# Mutating a minibinder against D,D-heptose 1,7-bisphosphate phosphatase

The target is D,D-heptose 1,7-bisphosphate phosphatase from Vulcanimicrobiota bacterium.

Target sequence: MSETARGKPAAFLDRDGTLMEDSGFVGDPRRVRVLDGVAPALIALADAGFARIVVTNQSGVARGFFGEPDVVIVNHALKDELAVRGAAVDAFYYCTHLQGCECRKPLPGLVLRAVAEHALDLRRSVMFGDRGGDIALAHNLGIPGILVNELPGYDGPPPLHRARSLREGVAFFLESVHA

Starting binder: QFKSNLSEEEAKEILELYLYSDDGGHAEMANALLKAGMSLDEIIEFVKEYGENVEEKYKPLADEMIKFLKEKKKQ

Structure prediction before any mutation:
Amino acid sequence: MSETARGKPAAFLDRDGTLMEDSGFVGDPRRVRVLDGVAPALIALADAGFARIVVTNQSGVARGFFGEPDVVIVNHALKDELAVRGAAVDAFYYCTHLQGCECRKPLPGLVLRAVAEHALDLRRSVMFGDRGGDIALAHNLGIPGILVNELPGYDGPPPLHRARSLREGVAFFLESVHA
Amino acid sequence: QFKSNLSEEEAKEILELYLYSDDGGHAEMANALLKAGMSLDEIIEFVKEYGENVEEKYKPLADEMIKFLKEKKKQ
């Protein structure tokens, strides 16, 4: 493949606890609450040439808490709330399983599918997430992982950086790329 | 009651941060409560008591967490 055919890098983004409040197994679009600082972080990523790809585990489907159509509706509501704030994401990928799949994070299936479908340059890509499974996913892919939380008890592999918010994490990452 | 530096309400807040998480969060919950001074046995009993009072559909989440904690205890 020639370098002229190579796509843009991606920021892979967890949904719950990273873009919106994690109020627990969110299956109702009325519960979508965009976190403070998310909109300017997404805008900064777009301005820096990154595709913004959501990768999220939604085992509420396997558990019977809601259906797969509810995942789609909640993702759409999130997209609408971001648009009100002048921000966007480029695609959503989700896993509905508890086990027996290749897509439940930290397994790489969602990211690899996004890379193939959007012709992304994984080597220049980054993962942002609020839990150890997100950082483990980054490790499995050989890309940097930025942990975005203030939660106690972290028990995952070491992130490149731990930020209090997506805005802080994105600012850190973009500065490190341009230094 | 449990023997920790936390109030019962503070321990409940930590539990809820992880119980309703899709990532599981079992190890993180245990780490947080152990650092706050609860014993593993106290944590197991706390989750059992909490699970008796949640909505029926969420009871399996408490059961999964208890199973994890019991396996951790064997280590």

Every structure and binding effect here is a computational prediction, with no experimental measurement behind it.

## L33M and K35D

The binder's Leu33 and Lys35, both in helix 2, make no lasting contact with the target. When L33M and K35D are introduced, predicted binding improves. This variant becomes the parent, the best design so far, on which further mutations are made.

Neither new side chain reaches the target, and binder Glu28 now sits near the like-charged target Asp155. The contacts don't explain the gain.

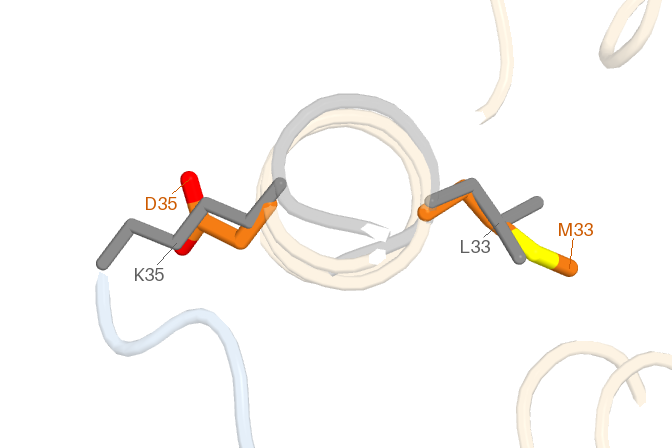
L33M and K35D, with old side chains gray and new ones orange; target residues, blue in these close-ups, are too distant to appear. These views use one predicted model apiece and draw its polar contacts as dashes; some don't hold up in repeat predictions, and the text doesn't count them.

## Y18D and E28M

Binder Tyr18, in helix 1, rests against target Arg131 and hydrogen-bonds to the backbone of Pro152. Binder Glu28, in helix 2, lies along target Gly153, Tyr154 and Asp155. Computed against the parent, Y18D with E28M is strongly negative for binding and is dropped.

No reliable binding arrangement emerges. Aspartate could pair with arginine, but is probably too short to replace the tyrosine, while methionine removes a charge.

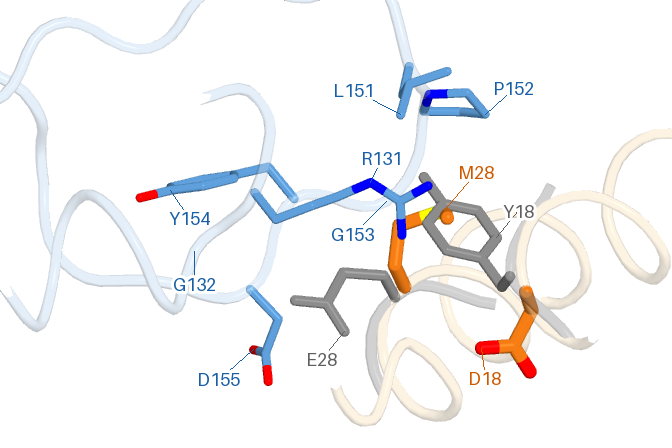
Y18D and E28M overlaid on the parent's pose, near target Arg131 and Leu151 to Asp155.

## Y18T and E28Y

Here the binder's Tyr18, beside target Arg131 and Pro152, becomes threonine, and Glu28, along target Gly153 to Asp155, becomes tyrosine. It would seem that this leaves predicted affinity far lower, so the parent stands.

The binder's placement is uncertain. Threonine keeps a hydroxyl without tyrosine's reach, and a ring may crowd position 28. Either could be responsible.

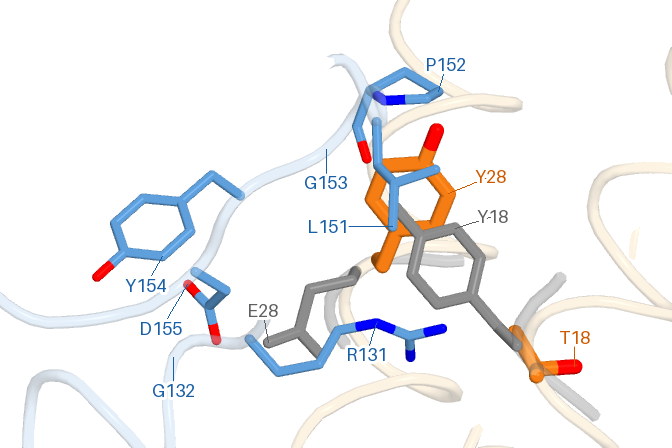
Y18T and E28Y overlaid on the parent's pose, near target Arg131 and Leu151 to Asp155.

## S21N and D23G

In the binder loop after helix 1, Ser21 hydrogen-bonds to target Arg131, while Asp23 leans on that arginine, close to the target's negative Asp134. Introducing S21N and D23G sharply lowers modelled affinity, and neither is kept.

The complex no longer takes a dependable shape. Glycine may loosen the loop, or the larger asparagine may fit poorly where serine bonded.

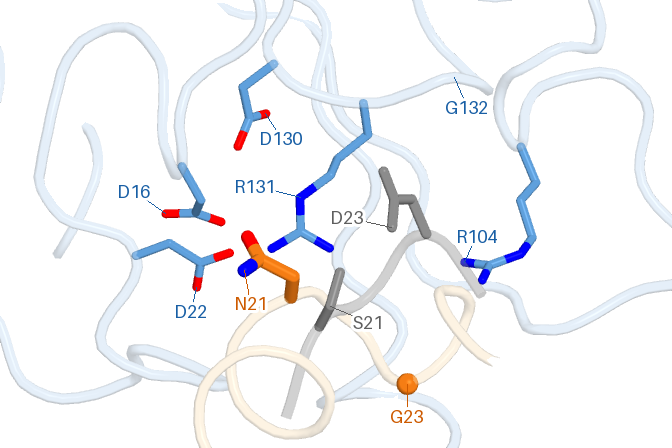
S21N and D23G overlaid on the parent's pose, near target Asp16, Arg104 and Arg131.

## E28Y and L61D

Binder Glu28 meets target Gly153 to Asp155, and Leu61, in helix 4, nestles among target Phe25, Arg63 and Phe65. With E28Y and L61D, the binder is expected to bind much less tightly, and the pair is discarded.

There is no trustworthy pose to inspect. A carboxylate between two phenylalanines is plausibly costly, even near an arginine, though E28Y may contribute too.

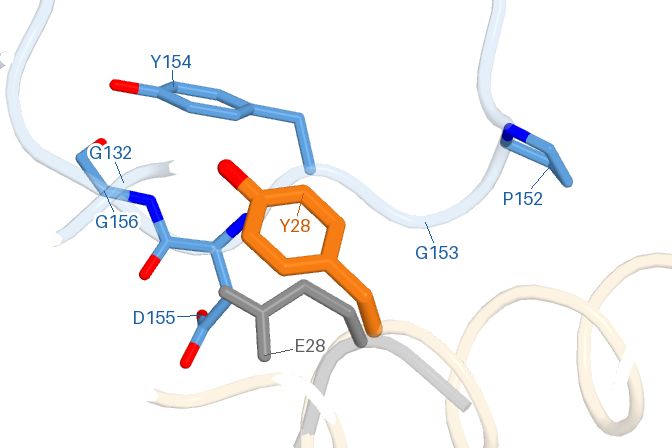
E28Y overlaid on the parent's pose, near target Pro152 to Gly156.

## N31L and A32F

In binder helix 2, Asn31 touches target Gly153 and hydrogen-bonds to its backbone, while Ala32 sits against target Pro152. When N31L and A32F enter the parent, predicted binding weakens greatly, so both are rejected.

The binder finds no clear position. Leucine cannot make the side-chain hydrogen bond, and phenylalanine may overfill alanine's space.

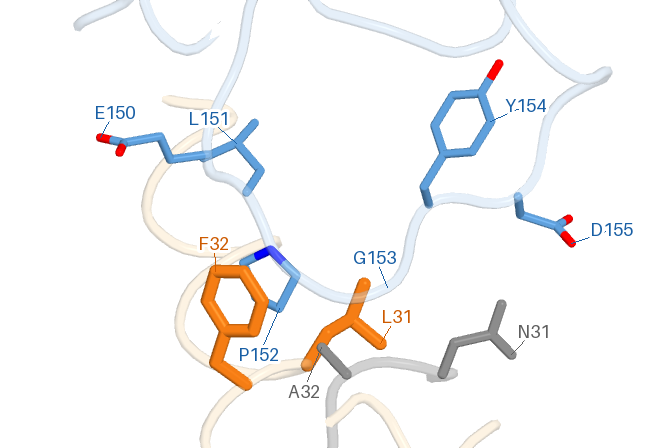
N31L and A32F overlaid on the parent's pose, near target Glu150 to Asp155.

## D22K and E28R

The binder's loop residue Asp22 tucks against target Phe25, Asn57, Gln58 and Ser59, makes hydrogen bonds there, and forms a salt bridge with target Arg104. Binder Glu28 borders target Asp155. The computed outcome of D22K with E28R is heavily negative for binding, leaving the parent unchanged.

Docking becomes uncertain. These reversals put long, positive side chains near the target's Arg104 and Arg131, where repulsion or crowding could be to blame.

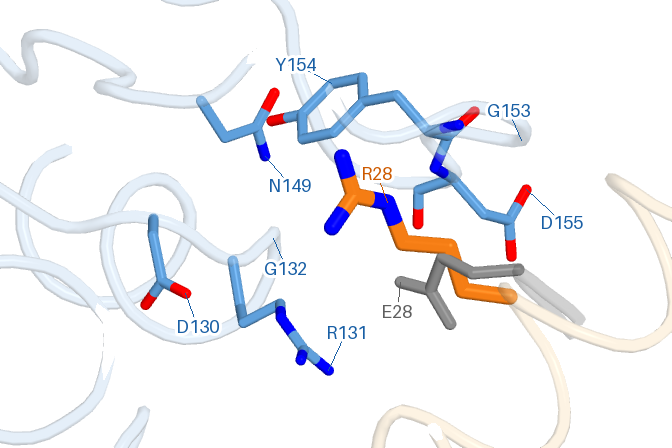
E28R overlaid on the parent's pose, near target Arg131 and Gly153 to Asp155.

## D23F and L61Y

Binder Asp23 touches target Arg131, and binder Leu61 contacts target Phe25, Arg63 and Phe65. D23F and L61Y appear to leave predicted affinity much lower, and are set aside.

No convincing complex forms. Phenylalanine may suit the polar surroundings of position 23 poorly, and tyrosine may be too large for leucine's place.

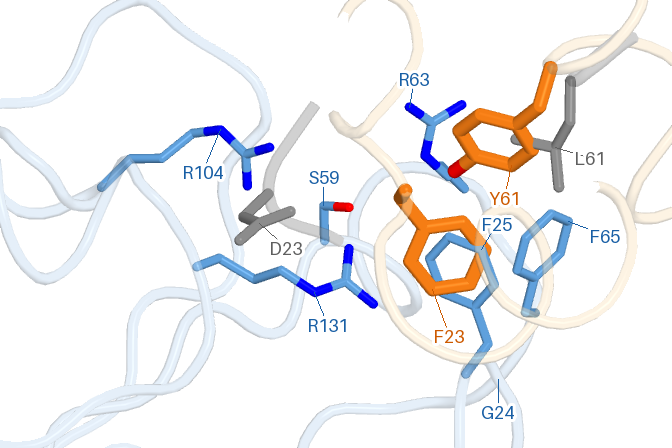
D23F and L61Y overlaid on the parent's pose, near target Phe25, Arg63, Phe65 and Arg131.

## G24E and Y58F

The binder's loop residue Gly24 only grazes target Arg104, and Tyr58, in helix 4, lies against target Phe65. Introducing G24E and Y58F keeps predicted affinity about level, so the parent is retained.

The new Glu24 brushes target Arg104 and Arg131 without a salt bridge. Phe58 still meets target Phe65, suggesting that the ring matters more than the hydroxyl. Elsewhere, binder Leu17 loses its backbone hydrogen bond to target Arg131, and Glu28's charge eases away from target Asp155.

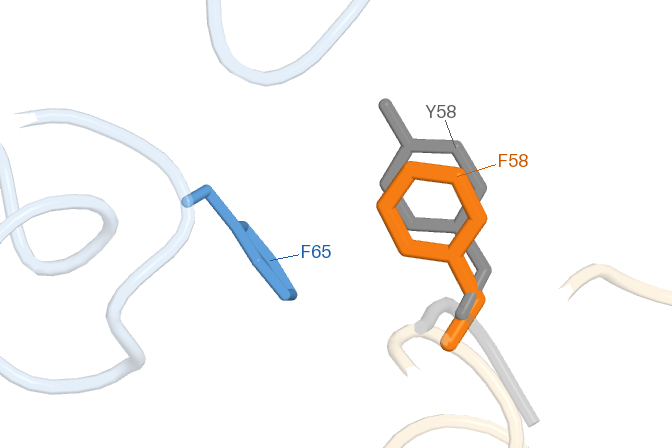
Y58F beside target Phe65.

## H26N and M33F

Neither His26 nor Met33, in binder helix 2, touches the target consistently. With H26N and M33F, the binder is expected to bind about as tightly, and neither is adopted.

The replacements also stay clear of the target, which probably explains the tolerance. The same small shifts recur at binder Leu17 and Glu28.

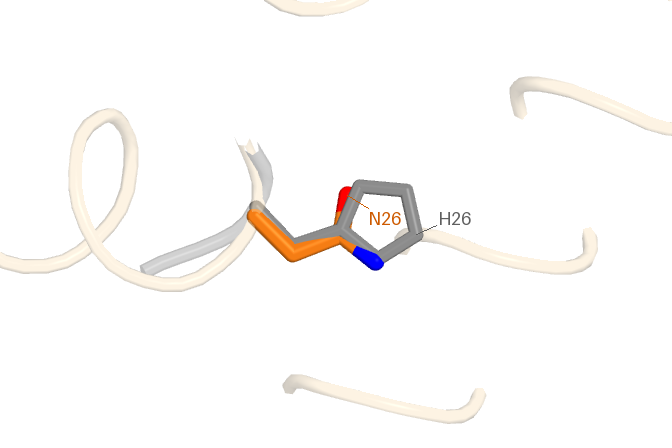
H26N, with no target residue close enough to draw.

## L17I and G24D

Binder Leu17, in helix 1, contacts target Leu151 and hydrogen-bonds through its backbone to Arg131. Binder Gly24 skims target Arg104. When L17I and G24D are introduced, modelled binding improves, making this the new parent.

Ile17 keeps the Leu151 contact but loses the hydrogen bond. The new Asp24 forms a salt bridge with target Arg104, and binder Glu28 gains one with Arg131 while escaping the charge of Asp155. Better charge pairing is a likely reason, though neither mutation is tested alone.

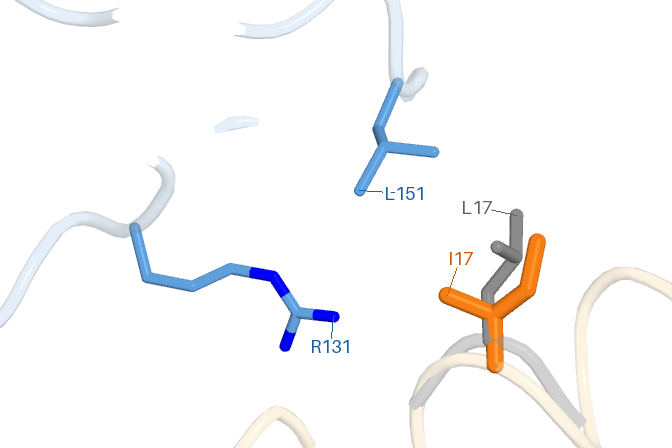
L17I beside target Arg131 and Leu151.

## D22N and E42F

Binder Asp22 hydrogen-bonds to target Ser59 and pairs with target Arg104, while Glu42, in helix 3, has no stable target contact. Computed against the parent, D22N with E42F is strongly negative for binding and goes no further.

The pose is unreliable. Asparagine gives up the salt bridge, and phenylalanine might disturb the binder's own fold, but this variant cannot separate the two.

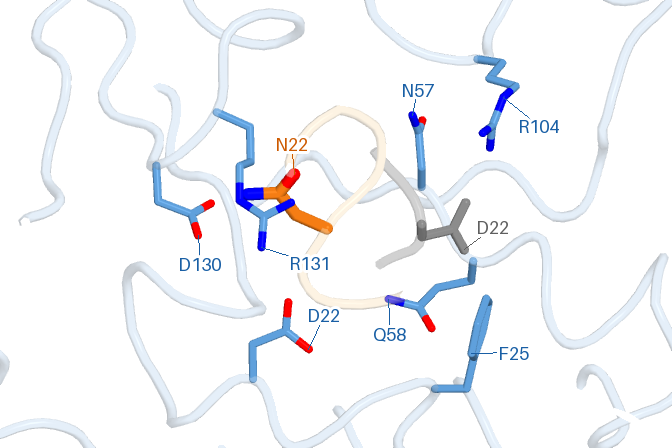
D22N overlaid on the parent's pose, near target Phe25, Asn57, Gln58 and Arg104.

## A11L and D22N

Binder Ala11, in helix 1, has no regular target contact, and binder Asp22 again starts out paired with target Arg104. It would seem that A11L with D22N leaves predicted affinity higher, and both pass into the new parent.

Leu11 stays off the target. Asn22 lacks the salt bridge but keeps hydrogen bonds to target Ser59 and Arg104, adding others to Asp16 and the Gly60 backbone. Its amide can donate a hydrogen bond to Asp16, as a charged aspartate cannot.

Binder Ile14 now reaches target Pro152, Asp24 bonds through its backbone to Arg131, and Asp23 leaves Arg131 and Asp134. The previous loss may therefore stem from E42F, although A11L could be compensating here.

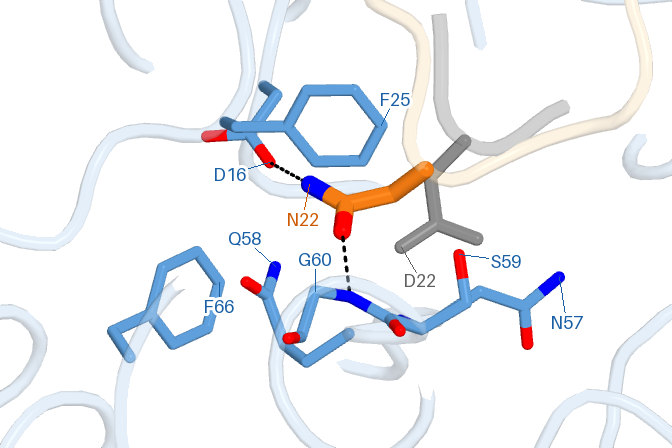
D22N among target Asp16, Phe25 and Asn57 to Gly60.

## Y18F and D24N

Binder Tyr18 still contacts target Arg131 and the Pro152 backbone, and binder Asp24 makes its backbone hydrogen bond to Arg131. Introducing Y18F and D24N lowers computed affinity steeply, so the parent remains.

Despite the similar shapes, no credible pose results. Losing the tyrosine hydroxyl, the negative charge near the target's arginines, or both may be the cause.

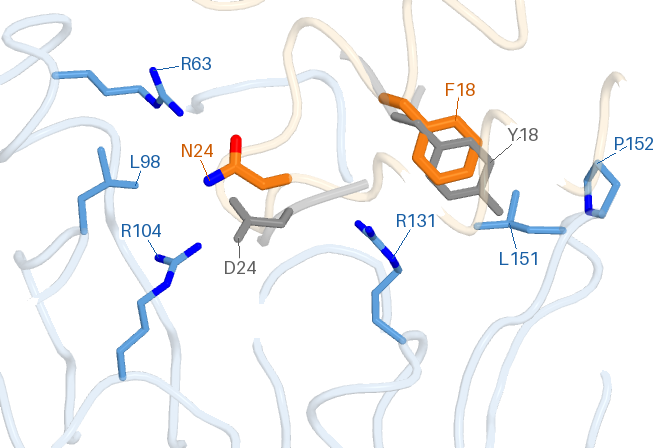
Y18F and D24N overlaid on the parent's pose, near target Arg104, Arg131 and Pro152.

## Y18K and N31M

Binder Tyr18 and Asn31 hydrogen-bond to the target backbone at Pro152 and Gly153, respectively. With Y18K and N31M, the binder is expected to bind far less tightly, and neither is carried forward.

Its position is again unresolved. Lysine may be repelled by target Arg131, and methionine cannot replace asparagine's hydrogen bond.

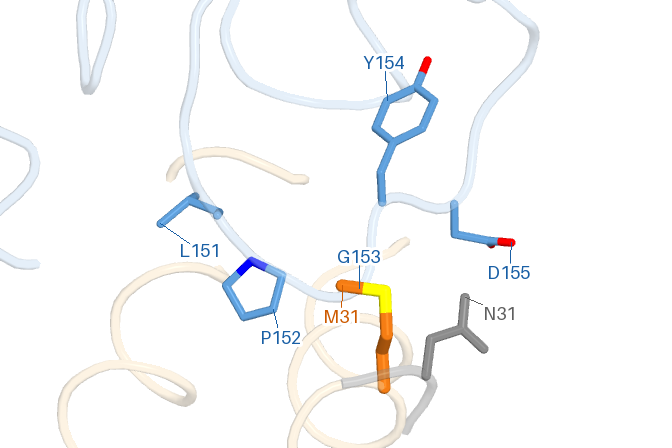
N31M overlaid on the parent's pose, near target Leu151 to Asp155.

## What this target wants

The best design carries A11L, L17I, D22N, G24D, L33M and K35D. It is predicted to bind far better than the starting design, with a confidently modelled interface.

Final binder: QFKSNLSEEELKEILEIYLYSNDDGHAEMANAMLDAGMSLDEIIEFVKEYGENVEEKYKPLADEMIKFLKEKKKQ

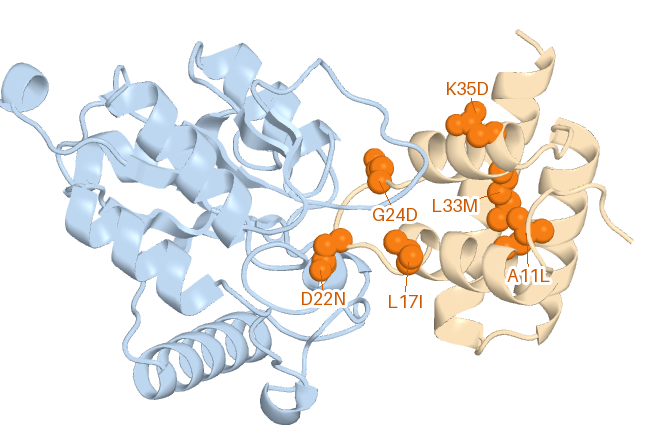
The final complex, with the target pale blue, the binder pale orange and mutated side chains as orange spheres.

Because the mutations come in pairs, preferences at single positions are inferences. In the binder's loop, the predictions favor compact polar side chains: Ser21 for target Arg131, Asn22 for Asp16 and Asn57 to Gly60, Asp23 for a hydrogen bond to Asn57, and Asp24 near the arginines.

Along the target's Leu151 to Asp155 stretch, they favor hydrophobic binder residues at 14 and 17, a small Ala32, and backbone hydrogen bonds from Tyr18 and Asn31. Binder Glu28 lies here too, pairing with target Arg131. Every variant replacing Tyr18, Glu28 or Asn31 is predicted to bind much worse.

Around target Phe25, Arg63 and Phe65, the favored binder offers Tyr20, an aromatic ring at 58, Leu61, and Glu64 for a salt bridge to Arg63. The predictions argue against positive charges facing Arg104 or Arg131, bulky rings at binder positions 23, 28, 32 and 61, and a charge at 61.